# Minibinder variants against a tail fiber assembly protein

The target is the tail fiber assembly protein of Emdodecavirus.

Target sequence: MIIYNYHPETKILIGADEADESPLEPGVYLIPAHATTIEPPEPLDGKYIVFLGNEWGYAEVPQTPPAPPVYVPPLPGEVTSVSARQFKLQLYYTGILEIVNGWAQTQPVPVQLAYEYSSTFVKNDPMMRQGFTDLGFTEEQMDDFFNAAALL

Starting binder: SRRERQRRAQRRFERRYRQARRAAIRRLLRAYQAGLISEEQFYRLLQEVLDYPEFYEYELYYIYNYYDEEEFDRFLRYLYEQIVEYAIELLRRV

Computed backbone of the complex, before any changes:
Amino acid sequence: MIIYNYHPETKILIGADEADESPLEPGVYLIPAHATTIEPPEPLDGKYIVFLGNEWGYAEVPQTPPAPPVYVPPLPGEVTSVSARQFKLQLYYTGILEIVNGWAQTQPVPVQLAYEYSSTFVKNDPMMRQGFTDLGFTEEQMDDFFNAAALL
Amino acid sequence: SRRERQRRAQRRFERRYRQARRAAIRRLLRAYQAGLISEEQFYRLLQEVLDYPEFYEYELYYIYNYYDEEEFDRFLRYLYEQIVEYAIELLRRV
């Protein structure tokens, strides 16, 4: 059964998928809360396809600011910051440099300036933690990222 | 072409997401079969896996803005791990 996923907040079409069959009940298909069986229209240049509740439409990309992260104080002996060189090299070695470069361009101006011009990247900075959360990193993975970067 | 790369990226994303989701569902199923959660808990946690919220905020950006195929594959592997870890965390909270 083909379903079409959309973002919970922006309602922007993400893509098509196959609904999973319940492993406990053969023939019962599992529908995510933010999916529809309604086929979306053809893409238009410069527009996003958005779900309006019972049909699809077109819109400009809405921007939803991330929630402010809770600041976490550094622990003794913990890596707390790395240089811009170390940070960007670690992005490169983990294969996400261009993804993060592209992601940064979609962010508010203060984030863009911090990413492009900071000489030091501080792990426990609320903007930094929100950035890692936005990119899908766990706290442990962020720690591992900074620990590895500090050795470069 | 650009359109062909976008369609290919969407298909790779959908396949990897489905693989991760199925791996997470298997973790929940094993917990149910071991008697660690009830059938009601199984379906409740399953719905949370299906609705994994952090996933959607980044995938739209990456699919529509193009990036290197190797970097995209690394991101998809990272995403897989995150979804499986989410299921493990859900089970720990039961």
């Amino acid at each position: 059964m083909i379903i079409y996923n959309y973002h919970p907040e922006t309602k922007i079409l993400i893509g098509a998928d196959e609904a999973d069959e319940s492993p406990l009940e053969p023939g019962v298909y599992l529908i995510p809360a933010h999916a529809t069986t309604i086929e979306p229209p053809e893409p238009l240049d410069g527009k996003y396809i958005v779900f309006l509740g019972n049909e699809w439409g077109y819109a400009e990309v809405p921007q939803t600011p991330p929630a402010p992260p809770v600041y976490v104080p550094p622990l003794p002996g913990e890596v707390t910051s790395v240089s811009a060189r170390q940070f960007k090299l670690q992005l490169y070695y983990t294969g996400i440099l261009e993804i993060v470069n592209g992601w940064a361009q979609t962010q508010p101006v203060p984030v863009q300036l911090a990413y492009e011009y900071s000489s030091t990247f501080v792990k426990n900075d609320p903007m930094m933690r929100q950035g890692f959360t936005d990119l899908g990193f766990t706290e442990e993975q962020m720690d591992d990222f900074f620990n590895a970067a500090a050795l470069l | 072409s650009r359109r062909e790369r976008q369609r290919r990226a969407q298909r790779r994303f959908e396949r990897r997401y489905r693989q991760a989701r199925r791996a997470a569902i298997r973790r929940l199923l094993r917990a149910y079969q071991a008697g660690l959660i009830s059938e009601e808990q199984f379906y409740r946690l399953l719905q949370e896996v299906l609705d994994y919220p952090e996933f959607y905020e980044y995938e739209l950006y990456y699919i529509y803005n193009y990036y290197d195929e190797e970097e995209f594959d690394r991101f998809l592997r990272y995403l897989y791990e995150q979804i499986v870890e989410y299921a493990i965390e859900l089970l720990r909270r039961v």

All structures and binding effects here are computed, and none is measured.

## 1. Positions 32 and 51

With alanine in place of binder Tyr32 and serine in place of Asp51, predicted binding seems weaker than for the starting design. Tyr32 rests on target Leu24, while Asp51 hydrogen-bonds to the backbone of target Ala33. Shorter side chains may miss both partners, but the variant has no reliable placement to confirm this.

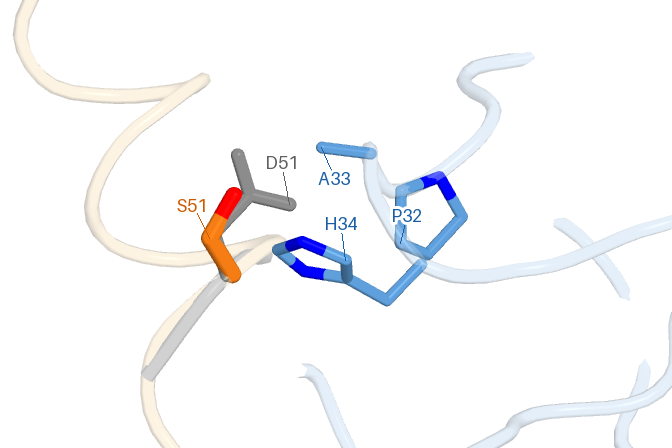
Serine in place of Asp51 near target Pro32, Ala33 and His34, overlaid on the earlier pose, with the old side chain gray, the new orange and the target blue. Only one of the repeated predictions is pictured each time, with dashes for its possible hydrogen bonds; the text goes by what most predictions agree on, which may be fewer bonds.

## 2. Positions 29 and 57

Putting glycine in place of binder Leu29 and leucine in place of Glu57 compromises predicted affinity. Leu29 covers target Pro23, whereas Glu57 has no stable partner. Glycine removes a nonpolar side chain and may loosen the first helix, though the variant's position on the target is uncertain.

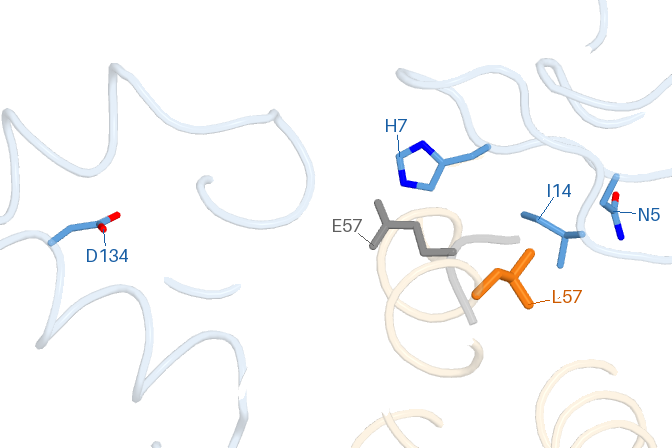
Leucine in place of Glu57, with target Asn5, His7 and Ile14.

## 3. Positions 43 and 59

The variant with arginine in place of binder Tyr43 and tyrosine in place of Glu59 looks, in prediction, like a far better binder than the starting design. Tyr43 hydrogen-bonds to target Ser22 and Glu25 and touches Leu24; arginine instead forms a salt bridge with Glu25. Glu59 has no steady contact, but tyrosine lies against target Ile14 and hydrogen-bonds to its backbone.

The pose shifts: binder Arg3 pairs with target Asp45, binder Pro53 and Tyr61 reach target Pro8 and Pro68 respectively, and binder Arg18 leaves target Asp17. Added positive charge plausibly suits this acidic target, and the new ring covers a nonpolar side chain, but their contributions cannot be separated. Both mutations carry forward.

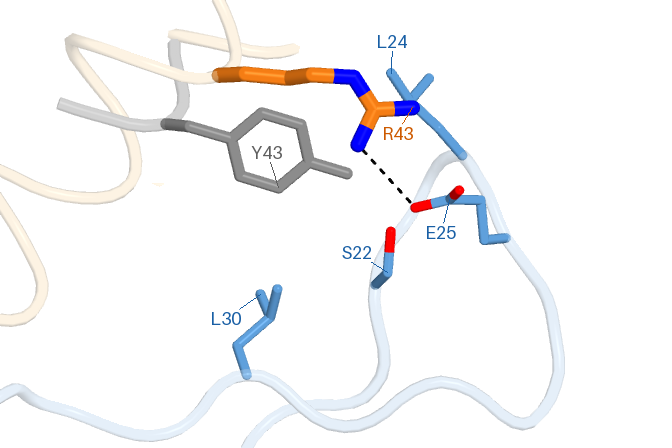
Arginine in place of Tyr43, with target Ser22, Leu24, Glu25 and Leu30.

## 4. Positions 21 and 50

With histidine in place of binder Arg21 and lysine in place of Leu50, predicted binding seems far weaker than for the best design so far. Arg21 bridges target Asp17 and Asp20 and hydrogen-bonds to the Glu18 backbone, a role poorly suited to the shorter, mostly neutral histidine. Lysine puts a charge where Leu50 meets nonpolar target Leu30. Either could matter, and no dependable pose emerges.

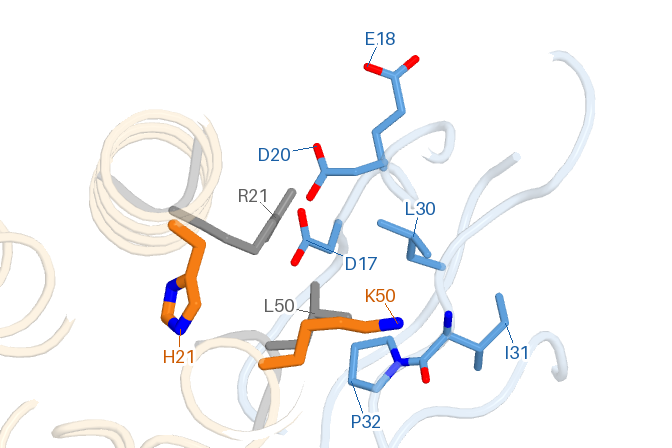
Histidine in place of Arg21 and lysine in place of Leu50, overlaid on the earlier pose near target Asp17, Asp20 and Leu30.

## 5. Positions 42 and 50

Putting leucine in place of binder Phe42 and valine in place of Leu50 boosts predicted affinity. Leucine keeps the ring's contact with target Leu24 but gives up Pro23, while valine touches target Pro32 as well as Leu30.

As the pose adjusts, binder Leu46 takes up target Pro23, binder Arg43 reaches target Leu24, and binder Gln47 hydrogen-bonds to the backbone of target Ile31. Smaller nonpolar side chains may let the second helix seat more snugly. Both mutations join the best design so far.

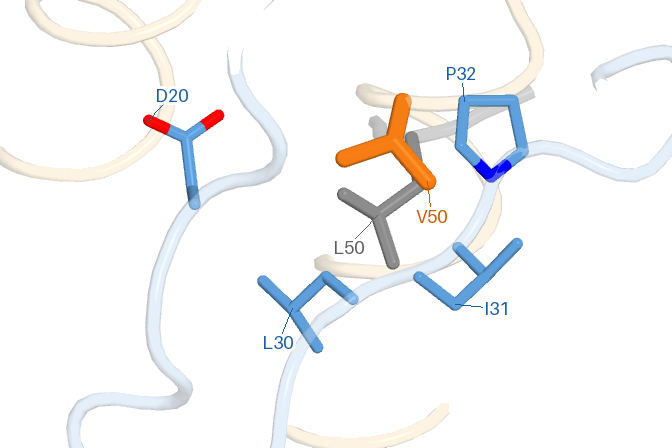
Valine in place of Leu50, with target Leu30, Ile31 and Pro32.

## 6. Positions 53 and 54

The variant with alanine in place of binder Pro53 and glutamine in place of Glu54 looks like a worse binder in the model. Alanine loses the proline's contact with target Pro8. In a different pose, glutamine hydrogen-bonds to target Asn5 and the His34 backbone, where glutamate has no steady partner. Losing proline's rigidity in this binder loop may outweigh those gains.

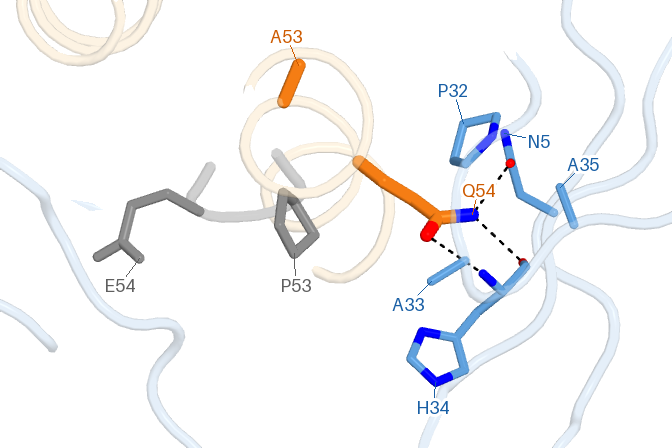
Alanine in place of Pro53 and glutamine in place of Glu54 near target Asn5, Pro32 and His34, with the old binder overlaid on the new pose.

## 7. Positions 54 and 64

With glutamine in place of binder Glu54 and isoleucine in place of Tyr64, computed binding seems far weaker than for the best design so far. Neither residue at 54 holds a contact. Tyr64 lies against target Tyr48 and Val61, which isoleucine, perhaps too short, fails to reach. The pose shifts, and binder Arg3, Phe13 and Glu14 lose their respective contacts with target Asp45, Ile14 and Gly15.

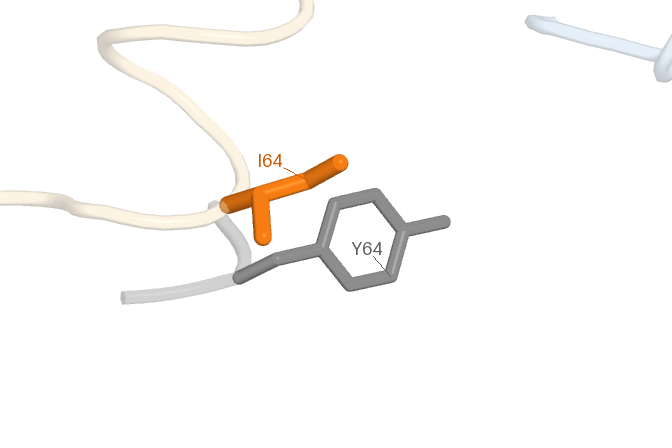
Isoleucine in place of Tyr64, with the old binder overlaid on the new pose and no target residue near enough to draw.

## 8. Positions 9 and 54

Putting leucine in place of binder Ala9 and glutamine in place of Glu54 lowers predicted affinity. Neither position engages the target steadily before or after, so local contacts do not explain the result. The binder moves and loses the same first-helix contacts as in variant 7. Every Gln54 variant so far falls behind, but always alongside another mutation.

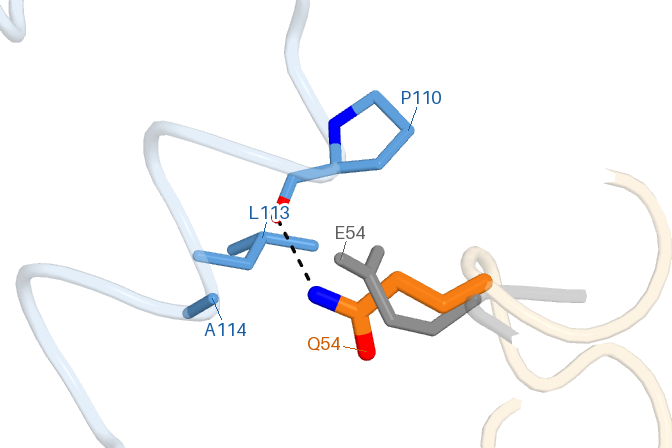
Glutamine in place of Glu54 near target Pro110, Leu113 and Ala114, with the old binder overlaid on the new pose.

## 9. Positions 22 and 60

The variant with tyrosine in place of binder Arg22 and phenylalanine in place of Leu60 is predicted to be a far worse binder. Neutral tyrosine gives up the salt bridges to target Glu18 and Asp20. Leu60 fits against target His7, Ile12 and Ile14, while phenylalanine misses Ile12 in a shifted pose. Both lost charge pairing and a poorer fit may contribute.

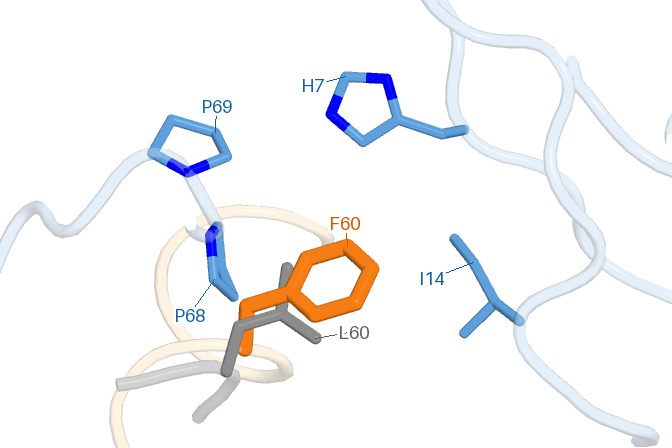
Phenylalanine in place of Leu60 near target His7, Ile14 and Pro69, with the old binder overlaid on the new pose.

## 10. Positions 59 and 78

With tryptophan in place of binder Tyr59 and aspartate in place of Tyr78, modelled binding seems far weaker than for the best design so far. Tryptophan still covers target Ile14 but loses the backbone hydrogen bond. Aspartate abandons the contacts of Tyr78 with target Tyr71 and Pro74, a surface that probably suits a ring better than a small acid. The pose also shifts.

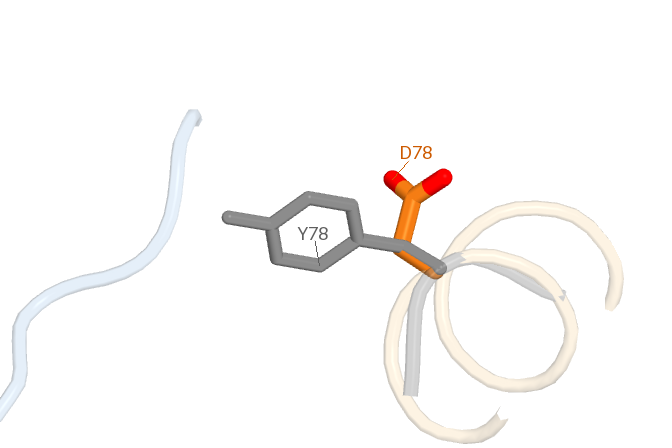
Aspartate in place of Tyr78, with the old binder overlaid on the new pose and no target residue within drawing range.

## 11. Positions 58 and 61

Putting tryptophan in place of binder Tyr58 and asparagine in place of Tyr61 compromises predicted affinity. Tyr58 rests on target Pro69 and Tyr71, and Tyr61 on target Pro68 and Pro69. After the binder shifts, tryptophan finds no lasting contact and asparagine only grazes Pro69. Aromatic rings pack well against proline, but here size and shape appear to matter too.

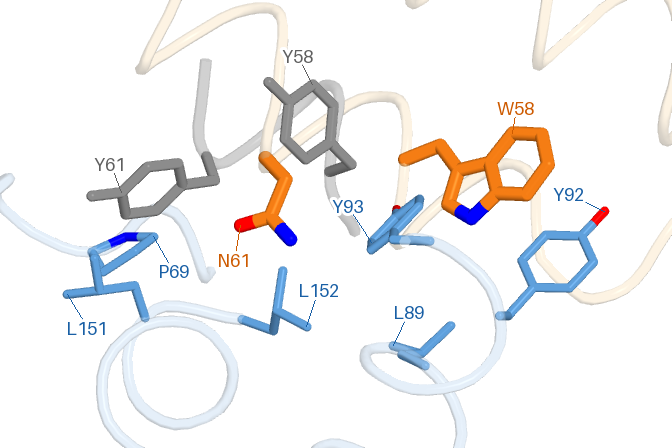
Tryptophan in place of Tyr58 and asparagine in place of Tyr61 near target Pro69, Tyr92 and Tyr93, with the old binder overlaid on the new pose.

## 12. Positions 46 and 60

The variant with threonine in place of binder Leu46 and valine in place of Leu60 looks like a far worse binder in the model. Threonine retains target Pro23 and Leu30, though with a more polar surface. Valine loses target Ile12 and Ile14 and merely brushes His7. The pose shifts, separating binder Arg22 from target Asp20. Together with variant 9, this suggests that leucine's size and shape suit position 60.

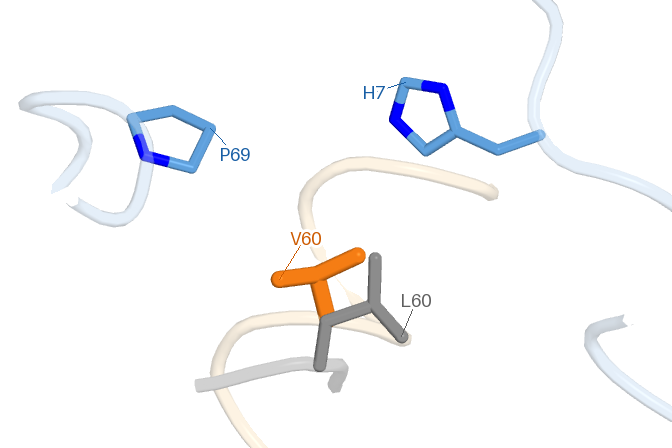
Valine in place of Leu60 near target His7 and Pro69, with the old binder overlaid on the new pose.

## 13. Positions 10 and 50

With arginine in place of binder Gln10 and leucine in place of Val50, predicted binding seems far weaker than for the best design so far. Arginine loses a faint contact with target Ile14, and leucine touches target Leu30 and Pro32 just as valine does. These contacts explain little, though the binder shifts and its Arg3, Phe13 and Glu14 again lose partners. The result fits a preference for valine at 50 without isolating it.

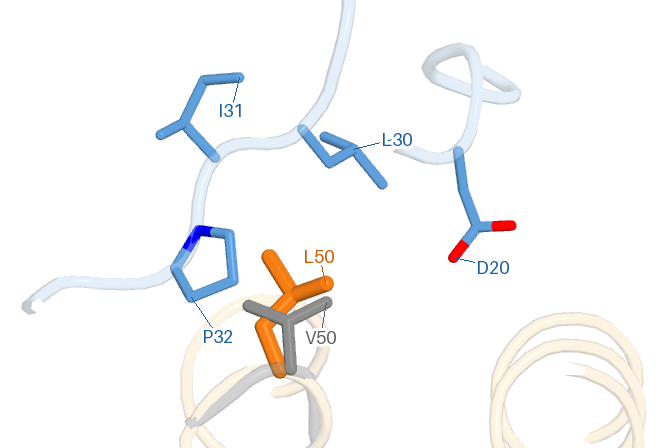
Leucine in place of Val50 near target Leu30, Ile31 and Pro32, with the old binder overlaid on the new pose.

## 14. Positions 32 and 57

Putting isoleucine in place of binder Tyr32 and alanine in place of Glu57 sharply reduces predicted affinity. In the best design so far, Tyr32 covers target Leu24 and Glu57 hydrogen-bonds to target His7. Isoleucine lacks the broad ring, and alanine's side chain cannot make that bond. As in variant 1, which also replaces Tyr32, the binder cannot be placed with confidence.

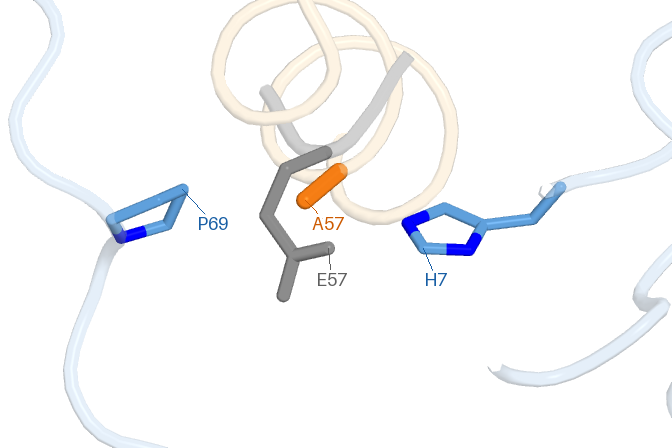
Alanine in place of Glu57 near target His7 and Pro69, overlaid on the earlier pose.

## 15. Positions 43 and 46

The variant with tyrosine in place of binder Arg43 and tyrosine in place of Leu46 is expected to be a far worse binder. Tyr43 cannot form the salt bridge with target Glu25, and a ring at 46 may crowd the spot that leucine fills against target Pro23 and Leu30. The predicted arrangement is too uncertain to check either idea.

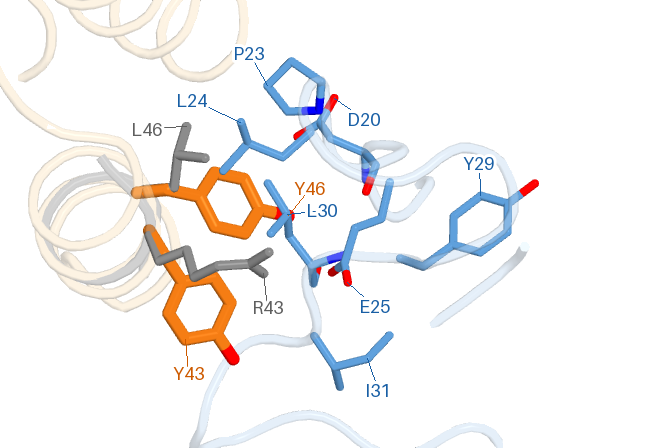
Tyrosines in place of Arg43 and Leu46 near target Pro23, Glu25 and Leu30, overlaid on the earlier pose.

## 16. Positions 3 and 14

With lysine in place of binder Arg3 and aspartate in place of Glu14, computed binding seems weaker than for the best design so far. Lysine preserves the salt bridge with target Asp45. Glu14 lies along target Gly15 and Ala16 and hydrogen-bonds to the Ala16 backbone, whereas aspartate just skims Ala16, suggesting that length matters. Binder Glu57 also loses its bond to target His7.

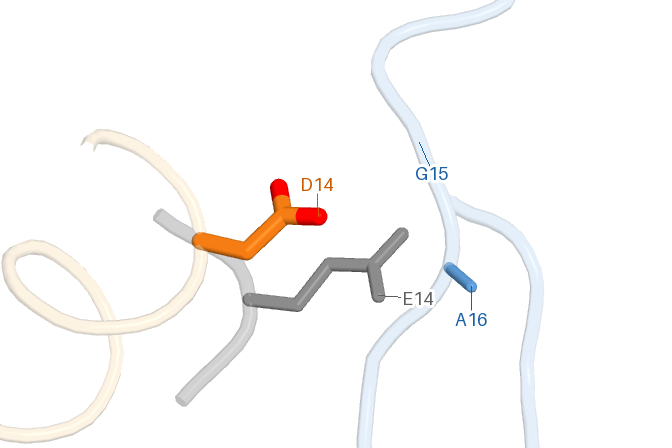
Aspartate in place of Glu14, with target Gly15 and Ala16.

## 17. Positions 10 and 75

Putting valine in place of binder Gln10 and serine in place of Phe75 greatly compromises predicted affinity. Valine drops the light touch on target Ile14, serine loses the ring's contact with target Tyr71, and the binder adopts another pose. Lost aromatic packing is a plausible cause, but Gln10 is also replaced in variant 13 and may matter more than its contact suggests.

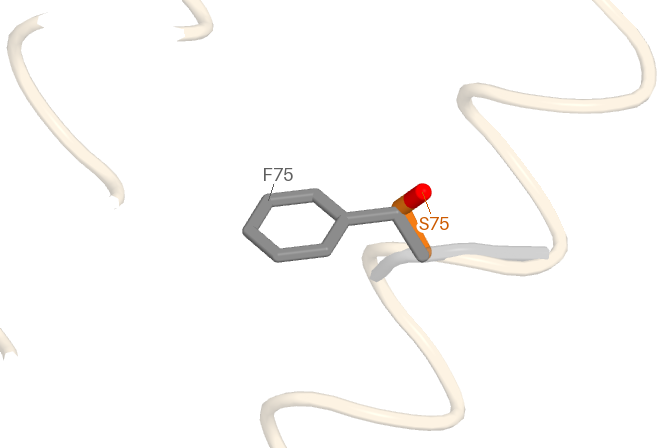
Serine in place of Phe75, with the old binder overlaid on the new pose and no target residue close enough to show.

## 18. Positions 14 and 57

The variant with glutamine in place of binder Glu14 and glutamine in place of Glu57 looks like a worse binder in prediction. Gln14 stays against target Gly15 and Ala16 but trades the backbone hydrogen bond for one to target Asn5. Gln57 loses the bond to target His7, only grazing it and Pro69. Glutamine matches glutamate's length, so the carboxylate's stronger hydrogen-bond acceptance may matter at either site.

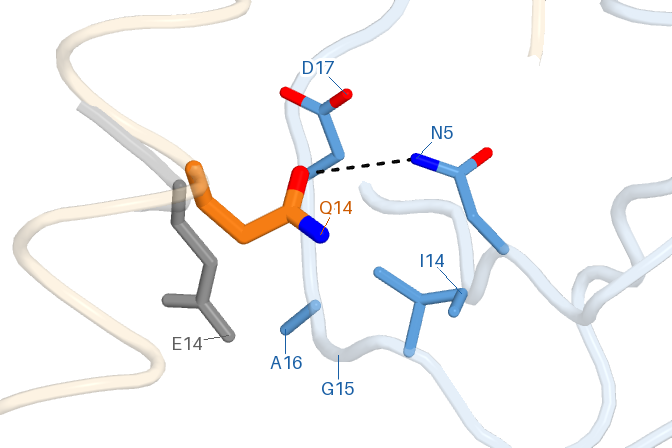
Glutamine in place of Glu14, with target Asn5, Gly15, Ala16 and Asp17.

## The best design and what the target favors

Variant 5 is the best overall, carrying Leu42, Arg43, Val50 and Tyr59. Its interface is modelled confidently, and its predicted binding is far stronger than the starting design's.

Final binder: SRRERQRRAQRRFERRYRQARRAAIRRLLRAYQAGLISEEQLRRLLQEVVDYPEFYEYYLYYIYNYYDEEEFDRFLRYLYEQIVEYAIELLRRV

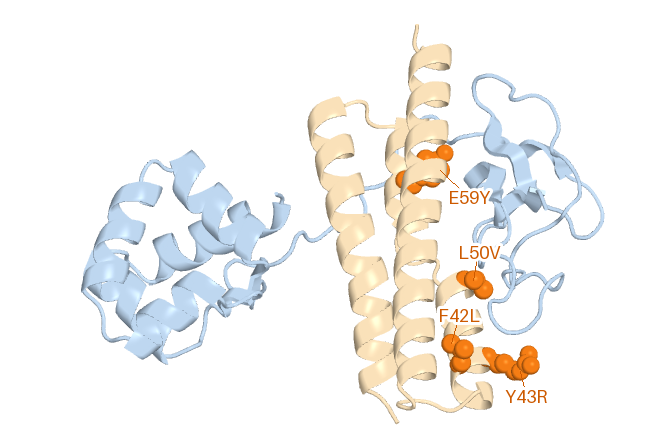
The whole final complex, with the target pale blue, the binder pale orange and the side chains that differ from the start as orange spheres.

Because mutations come in pairs, preferences at single positions remain inferences. The predictions favor positive charge facing the target's acids: binder Arg21 and Arg22 at target Asp17, Glu18 and Asp20, binder Arg43 at target Glu25, and binder Arg3 at target Asp45. Target Pro23, Leu24, Leu30 and Pro32 suit the nonpolar surfaces of binder Leu29, Tyr32, Leu42, Leu46 and Val50.

Around target Ile14, the models favor binder Tyr59 and Leu60, with binder Glu14 and Glu57 hydrogen-bonding to the target's Ala16 backbone and His7. Binder Pro53 meets target Pro8, and binder Gln47 and Asp51 hold the target backbone at Ile31 and Ala33. The binder's aromatic Tyr58, Tyr61, Tyr64, Phe75 and Tyr78 cover target Tyr48 and the proline-rich stretch from Val61 to Pro74.

The predictions disfavor removing the paired arginines' charge, shrinking those rings, putting polar or bulky groups on the compact nonpolar patch, and shortening or neutralizing the two glutamates. An added salt bridge is no guarantee, since binder Arg18 regains target Asp17 in many variants predicted to bind worse.